# Side-chain changes in a minibinder for a DNA glycosylase

The target is a DNA-formamidopyrimidine glycosylase family protein from Acetobacteraceae.

Target sequence: MPELPEVETVMRGMRVHLEGHTISHASTHHTGLRWPFPPGLAKALSGRRVGGFARRGKYILITLSGGMVALLHLGMSGRIVLSRPDADEPVAPPARPAHLVIETRAGARCGLVDPRRFGMVDLV

Starting binder: EEIILSANMNRSKKFLRKKYRTFKSGEKSRTVTFNGLTFRVEKLKNSVRVYIVEPKRGPSYIMTVDVAKEEAAQ

Predicted structure:
Amino acid sequence: MPELPEVETVMRGMRVHLEGHTISHASTHHTGLRWPFPPGLAKALSGRRVGGFARRGKYILITLSGGMVALLHLGMSGRIVLSRPDADEPVAPPARPAHLVIETRAGARCGLVDPRRFGMVDLV
Amino acid sequence: EEIILSANMNRSKKFLRKKYRTFKSGEKSRTVTFNGLTFRVEKLKNSVRVYIVEPKRGPSYIMTVDVAKEEAAQ
């Protein structure tokens, strides 16, 4: 129960900002987390519409257009950093670089930050 | 501006426990915002029942936070 409410809250928070949006750009830093990122992860994400979200235990499943599912596990230290770029105020530099970044056509940005790299990202 | 979502909800739980003490007499629930997320919280005897509120979906239950550990702070 304790980690399930935490993962559920992350999933629903991501859903609030990403559902129905199309990914305009994605990038990765480093070769992976606990495992290597799927080959071509950033390219595979670009252009896809985010359709839905589900949770299986600690895993977050993100349905993308074309029948693709992104599988996400945050591990112990992973976090999702969300921002919208429509503010005119200066943006402070991020405290840590994101290992995976996606941007939507509407200008939202979602970064996965996992300093210990205990998480996982996969495409199914 | 930035919303940080993590599996560690200790700050959120502390915030929600403090909100328990702010319920007025007869008040059974309220909507609060924390870390860019909207929650509906329902007052129970020794806990708060927490729902996350999403656009177009409304409130859905996520957890109950016990407040018995929030003892006298000096």

Every structure and outcome here comes from prediction rather than measurement.

## Ile62 to Arg

When Ile62 to Arg is applied, contact with the target should weaken. In the parent (the best design so far), this fifth-strand isoleucine rests against target Arg12. Arginine finds no steady partner, perhaps because the two positive charges repel. Nearby contacts rearrange, and binder Tyr61 loses its backbone hydrogen bond to Arg12. Ile62 stays.

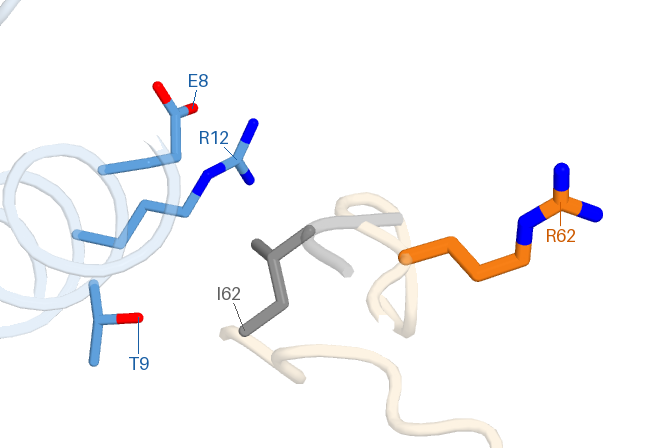
Ile62 to Arg, with the old side chain gray, the new one orange, and target Glu8, Thr9 and Arg12 blue. Here and below, any dashes link polar atoms that lie close in one sampled model; the discussion ignores those that don't recur across predictions.

## Ile4 to Asp

Against the parent, Ile4 to Asp is predicted to bind more weakly. Ile4, on the first strand, lies against target Arg79, whereas the variant cannot be placed reliably. Aspartate could in principle pair with arginine, but nonpolar packing and isoleucine's preference for strands probably matter more. The change is dropped.

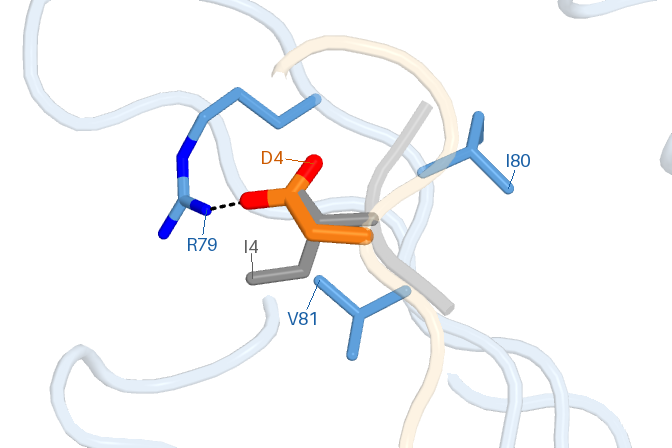
Ile4 to Asp beside target Arg79, Ile80 and Val81.

## Glu54 to Pro

Glu54 to Pro seems to diminish predicted affinity sharply, leaving no dependable binding mode. The fourth-strand glutamate touches Arg12 and Val16 on the target helix and forms a salt bridge with its Arg15. Proline removes the charge and may also distort the strand. Glu54 stays.

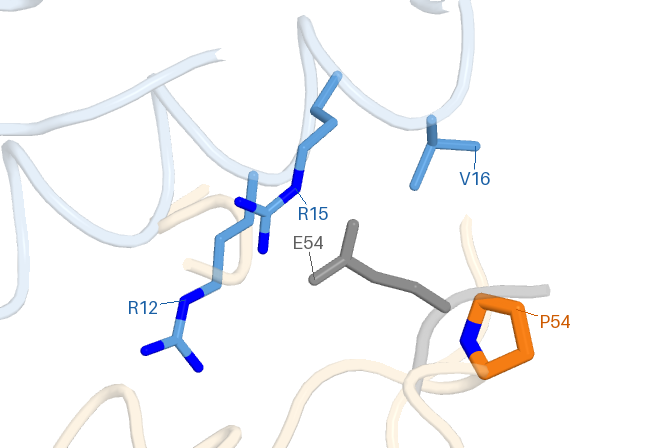
Glu54 to Pro, overlaid on the parent's pose, with target Arg12, Arg15 and Val16.

## Ser6 to Ile

With Ser6 to Ile introduced, computed affinity falls steeply and the binder's placement becomes uncertain. This loop serine only grazes target Glu6, Val10, Gly78 and Arg79. A bulky, branched replacement may crowd the site or alter the loop, so serine remains.

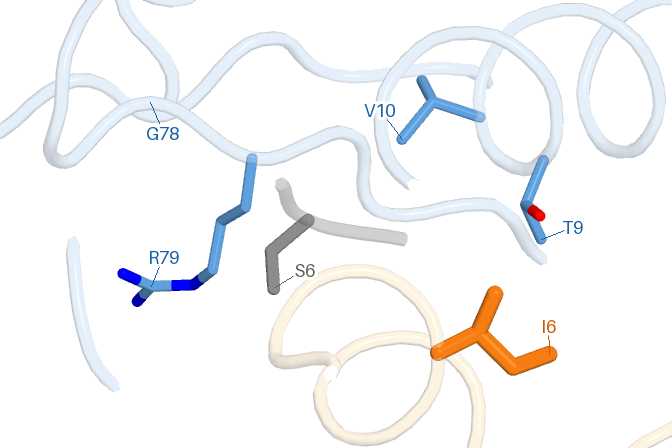
Ser6 to Ile, overlaid on the parent's pose, with target Thr9, Val10, Gly78 and Arg79.

## Arg57 to Pro

For Arg57 to Pro, we'd expect much weaker binding than the parent's. Arg57, on the fifth strand, lies against target Arg15 despite their like charges and forms a salt bridge with target Glu19. Proline cannot make that bridge and suits strands poorly, which may explain why no clear pose emerges. Arg57 stays.

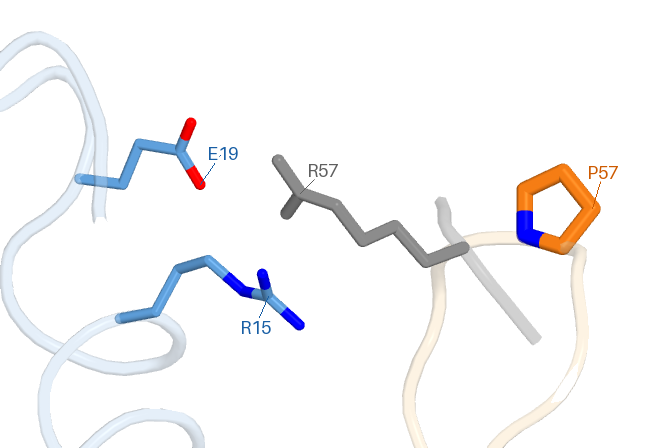
Arg57 to Pro near target Arg15 and Glu19.

## Leu5 to Ala

Leu5 to Ala likely makes a far poorer binder, with no reliable modelled complex. From the first strand, Leu5 nestles among target Val10, Gly13, Met14, Ile80 and Leu82, while its backbone hydrogen-bonds to that of Ile80. Alanine presumably leaves this hydrophobic pocket underfilled. Leucine is retained.

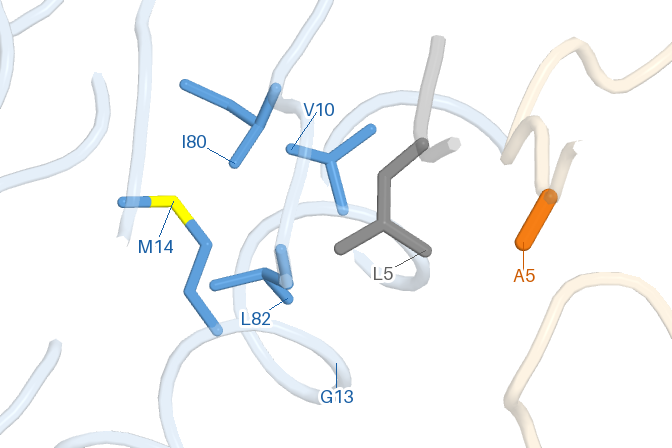
Leu5 to Ala, overlaid on the parent's pose, with target Val10, Gly13, Met14, Ile80 and Leu82.

## Ile3 to Leu

When Ile3 becomes Leu, binding should weaken. Ile3, on the first strand, touches target His17 and shares a backbone hydrogen bond with target Leu82. The variant's position is uncertain. Since leucine is the same size, isoleucine's branching near the backbone may be what supports the strand pairing. Ile3 stays.

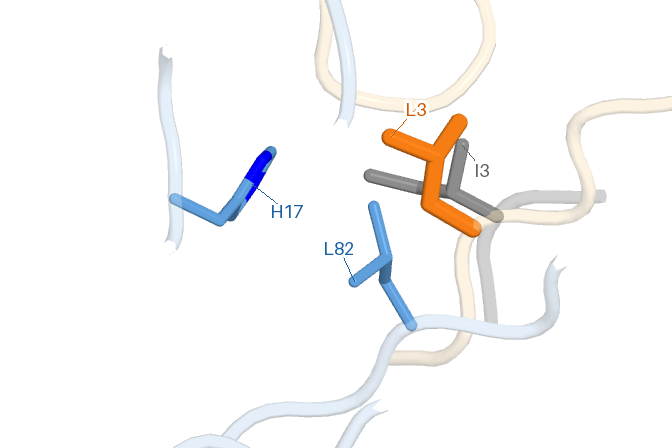
Ile3 to Leu beside target His17 and Leu82.

## Glu2 to Lys, Arg57 to Lys and Ser60 to Gln

Glu2 to Lys, Arg57 to Lys and Ser60 to Gln together give far weaker predicted binding than the parent. The original residues pack against target Val81, form a salt bridge with target Glu19 and hydrogen-bond to target Arg12, respectively. The variant has no trustworthy pose, and no single change can be blamed. All are dropped.

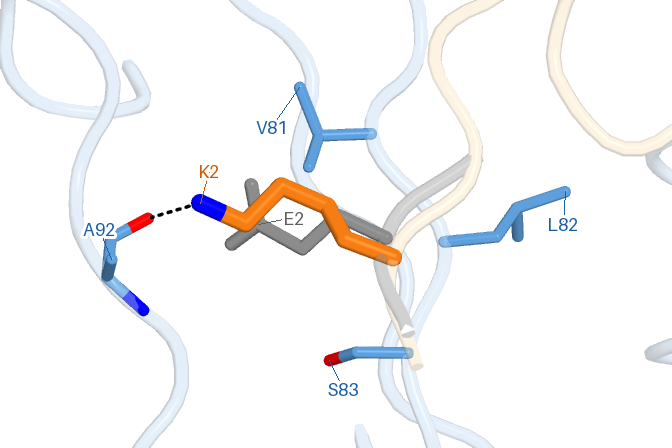
Glu2 to Lys near target Val81, Leu82, Ser83 and Ala92.

## Ser60 to Thr

Ser60 to Thr seems to enhance modelled affinity. This fifth-strand position keeps its hydrogen bond to target Arg12 and now packs against it too, plausibly thanks to the added methyl group. Arg12 also gains a salt bridge with binder Glu54, while losing contacts with binder Tyr61 and Ile62. This design becomes the parent.

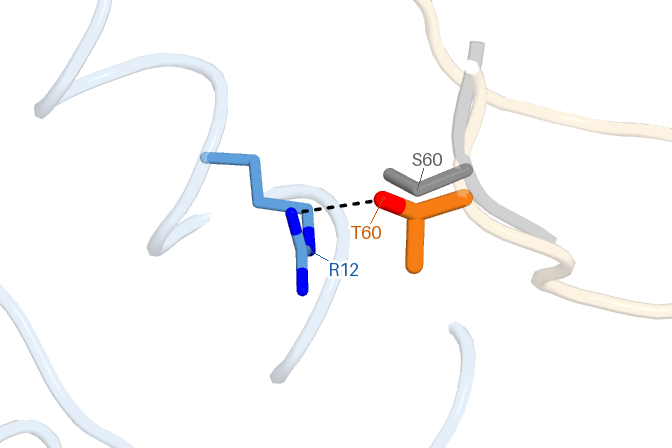
Ser60 to Thr beside target Arg12.

## Glu1 to Gln, Ala7 to Pro and Pro59 to Asn

With Glu1 to Gln, Ala7 to Pro and Pro59 to Asn introduced, predicted affinity rises. In the loop after the first strand, Pro7 presses against target Glu6 and Leu74, where alanine only brushes the surface. Binder position 1 still makes glancing contact, and position 59 nothing steady. The new packing may help, but its effect is not isolated. All three carry forward.

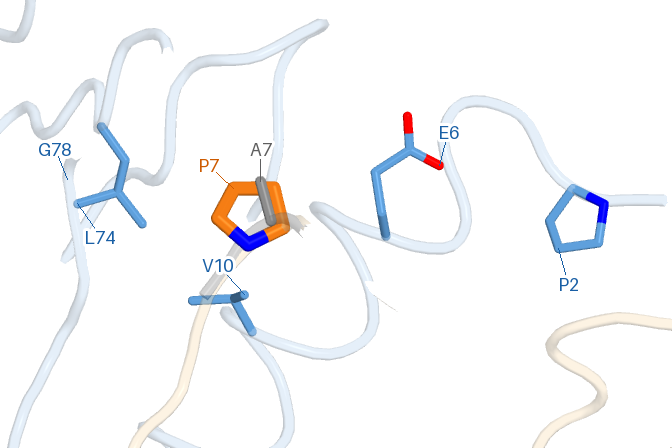
Ala7 to Pro with target Pro2, Glu6, Val10, Leu74 and Gly78.

## Ile52 to Met

For Ile52 to Met, we'd expect weaker binding than the parent's. Methionine keeps this fourth-strand position's contact with target Arg12 and also reaches Thr9, while binder Tyr61 loses target Met1. Its flexibility may cost more than its reach gains. Ile52 stays.

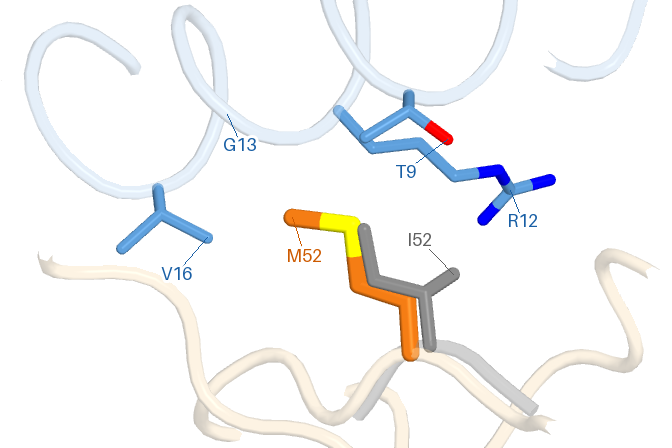
Ile52 to Met facing target Thr9, Arg12, Gly13 and Val16.

## Arg11 to Tyr

Arg11 to Tyr is predicted to make a poorer binder than the parent. Neither side chain, on the binder's first helix, touches the target consistently, so contacts do not explain the result. The change is dropped.

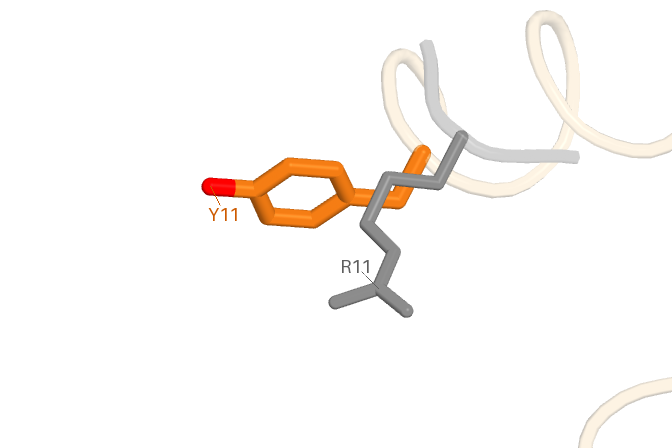
Arg11 to Tyr, with no target residue close enough to draw.

## Ile3 to Phe, Leu37 to Arg and Ile62 to Leu

When Ile3 to Phe, Leu37 to Arg and Ile62 to Leu are applied, binding should weaken greatly. In the parent, Ile3 pairs with the backbone of target Leu82, while Leu37 and Ile62 skim the target helix. The variant cannot be positioned reliably. Added bulk or charge could be responsible, but the effects are inseparable. None is kept.

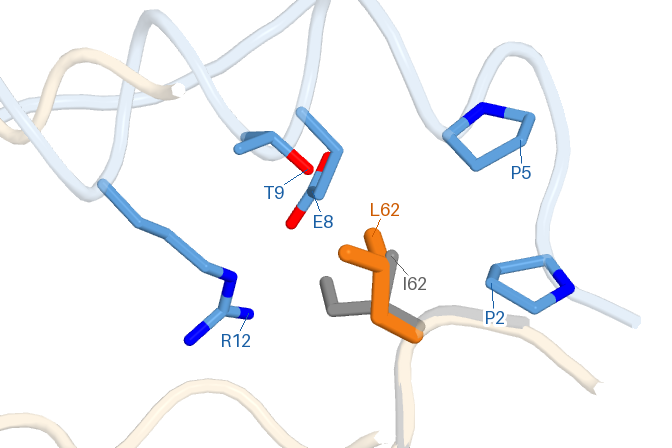
Ile62 to Leu, overlaid on the parent's pose, with target Pro2, Pro5, Glu8, Thr9 and Arg12.

## Glu2 to Tyr, Ser6 to Met and Pro7 to Gly

Compared with the parent, Glu2 to Tyr, Ser6 to Met and Pro7 to Gly give far weaker computed binding. Tyr2 keeps target Val81 and adds Ser83 and Val91, Met6 remains marginal, and Gly7 gives up the packing against target Glu6 and Leu74. Binder Ile4 and Tyr61 also lose contacts. A looser loop is one possible cause. The set is dropped.

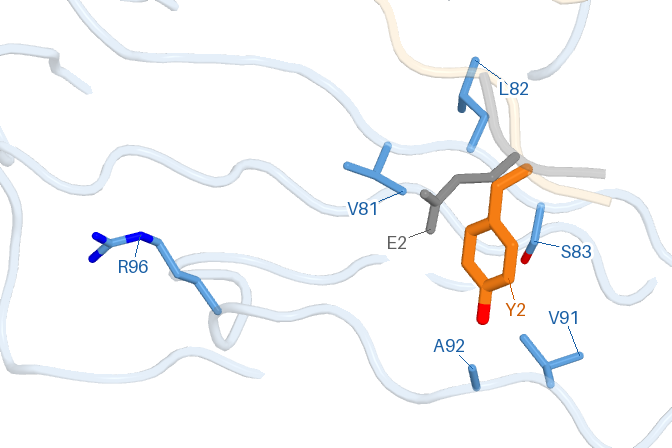
Glu2 to Tyr near target residues including Val81, Ser83 and Val91.

## Asn10 to Leu

Asn10 to Leu seems to leave predicted affinity intact. On the first helix, asparagine has no steady partner, whereas leucine meets target Thr9, as binder Phe39 and Ile52 now do. Binder Ser6 gains target Arg79, but binder Met9 loses target Glu6. Extra contacts bring no clear benefit here, and Asn10 stays.

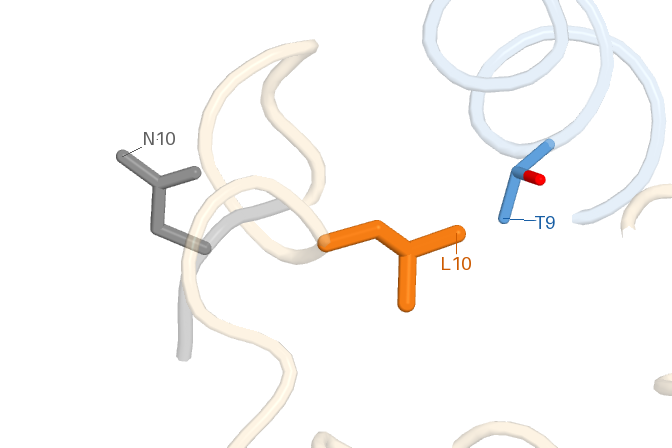
Asn10 to Leu near target Thr9, with the parent overlaid on the new pose.

## Ile3 to Ala

With Ile3 to Ala introduced, modelled affinity falls sharply and no dependable pose remains. Alanine could in principle keep the backbone hydrogen bond to target Leu82, so the side chain appears to matter, perhaps by holding the strand in shape. Ile3 is retained.

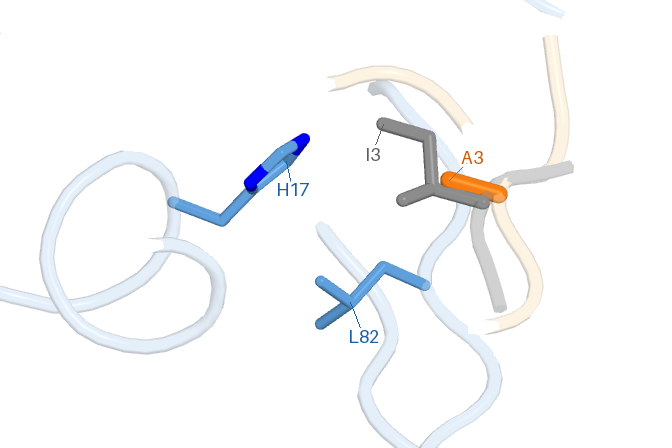
Ile3 to Ala beside target His17 and Leu82.

## Pro7 to Arg

For Pro7 to Arg, we'd expect stronger binding than the parent's. Arginine keeps the packing against target Glu6 and Leu74 and extends it to Val7 and Lys58. It also forms a salt bridge with Glu6 and a hydrogen bond to the backbone of target Gly75, which probably outweigh repulsion from Lys58. Binder Ile3 and Ser6 gain packing, while Pro55 and Tyr61 lose some. Arg7 carries forward.

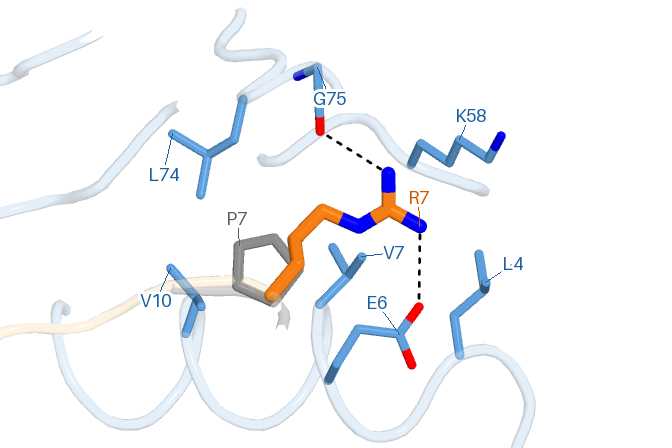
Pro7 to Arg among target residues including Glu6, Val7, Lys58, Leu74 and Gly75.

## Leu37 to Trp

Leu37 to Trp likely makes a far poorer binder, with no convincing predicted placement. Leu37, on the third strand, lightly touches target Thr9 and Gly13. Light contact need not mean spare room, and tryptophan may crowd the target helix. Leu37 stays.

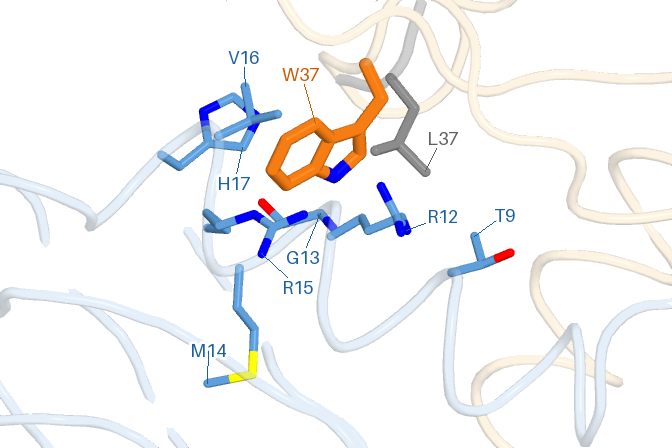
Leu37 to Trp, overlaid on the parent's pose, with target residues including Thr9, Gly13 and His17.

## What this target wants from a binder

The best design carries Glu1 to Gln, Ala7 to Arg, Pro59 to Asn and Ser60 to Thr. It has a confidently modelled interface and is predicted to bind far better than the start.

Final binder: QEIILSRNMNRSKKFLRKKYRTFKSGEKSRTVTFNGLTFRVEKLKNSVRVYIVEPKRGNTYIMTVDVAKEEAAQ

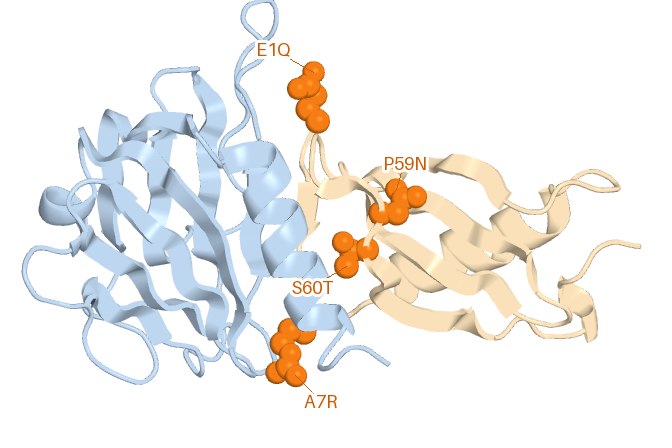
The final complex, with the target pale blue, the binder pale orange and side chains that differ from the start as orange spheres.

The predictions favor a binder strand that pairs with the backbone of target Ile80 and Leu82. It carries branched, nonpolar Ile3 and Ile4 against target His17 and Arg79, and Leu5 in the pocket between the target's helix and strand. In the following loop, they favor a small Ser6 and a long, positive Arg7 that reaches target Glu6 and Gly75.

Along the target helix, binder Ile52, Glu54 and Thr60 surround Arg12 with packing, opposite charge and a hydrogen bond. Binder Glu54 and Arg57 add salt bridges to target Arg15 and Glu19.

The predictions disfavor proline at binder positions 54 and 57, shrinking Ile3 or Leu5, reshaping Ile3 or Ile52, aspartate at 4, arginine at 62, and extra bulk at 6 or 37.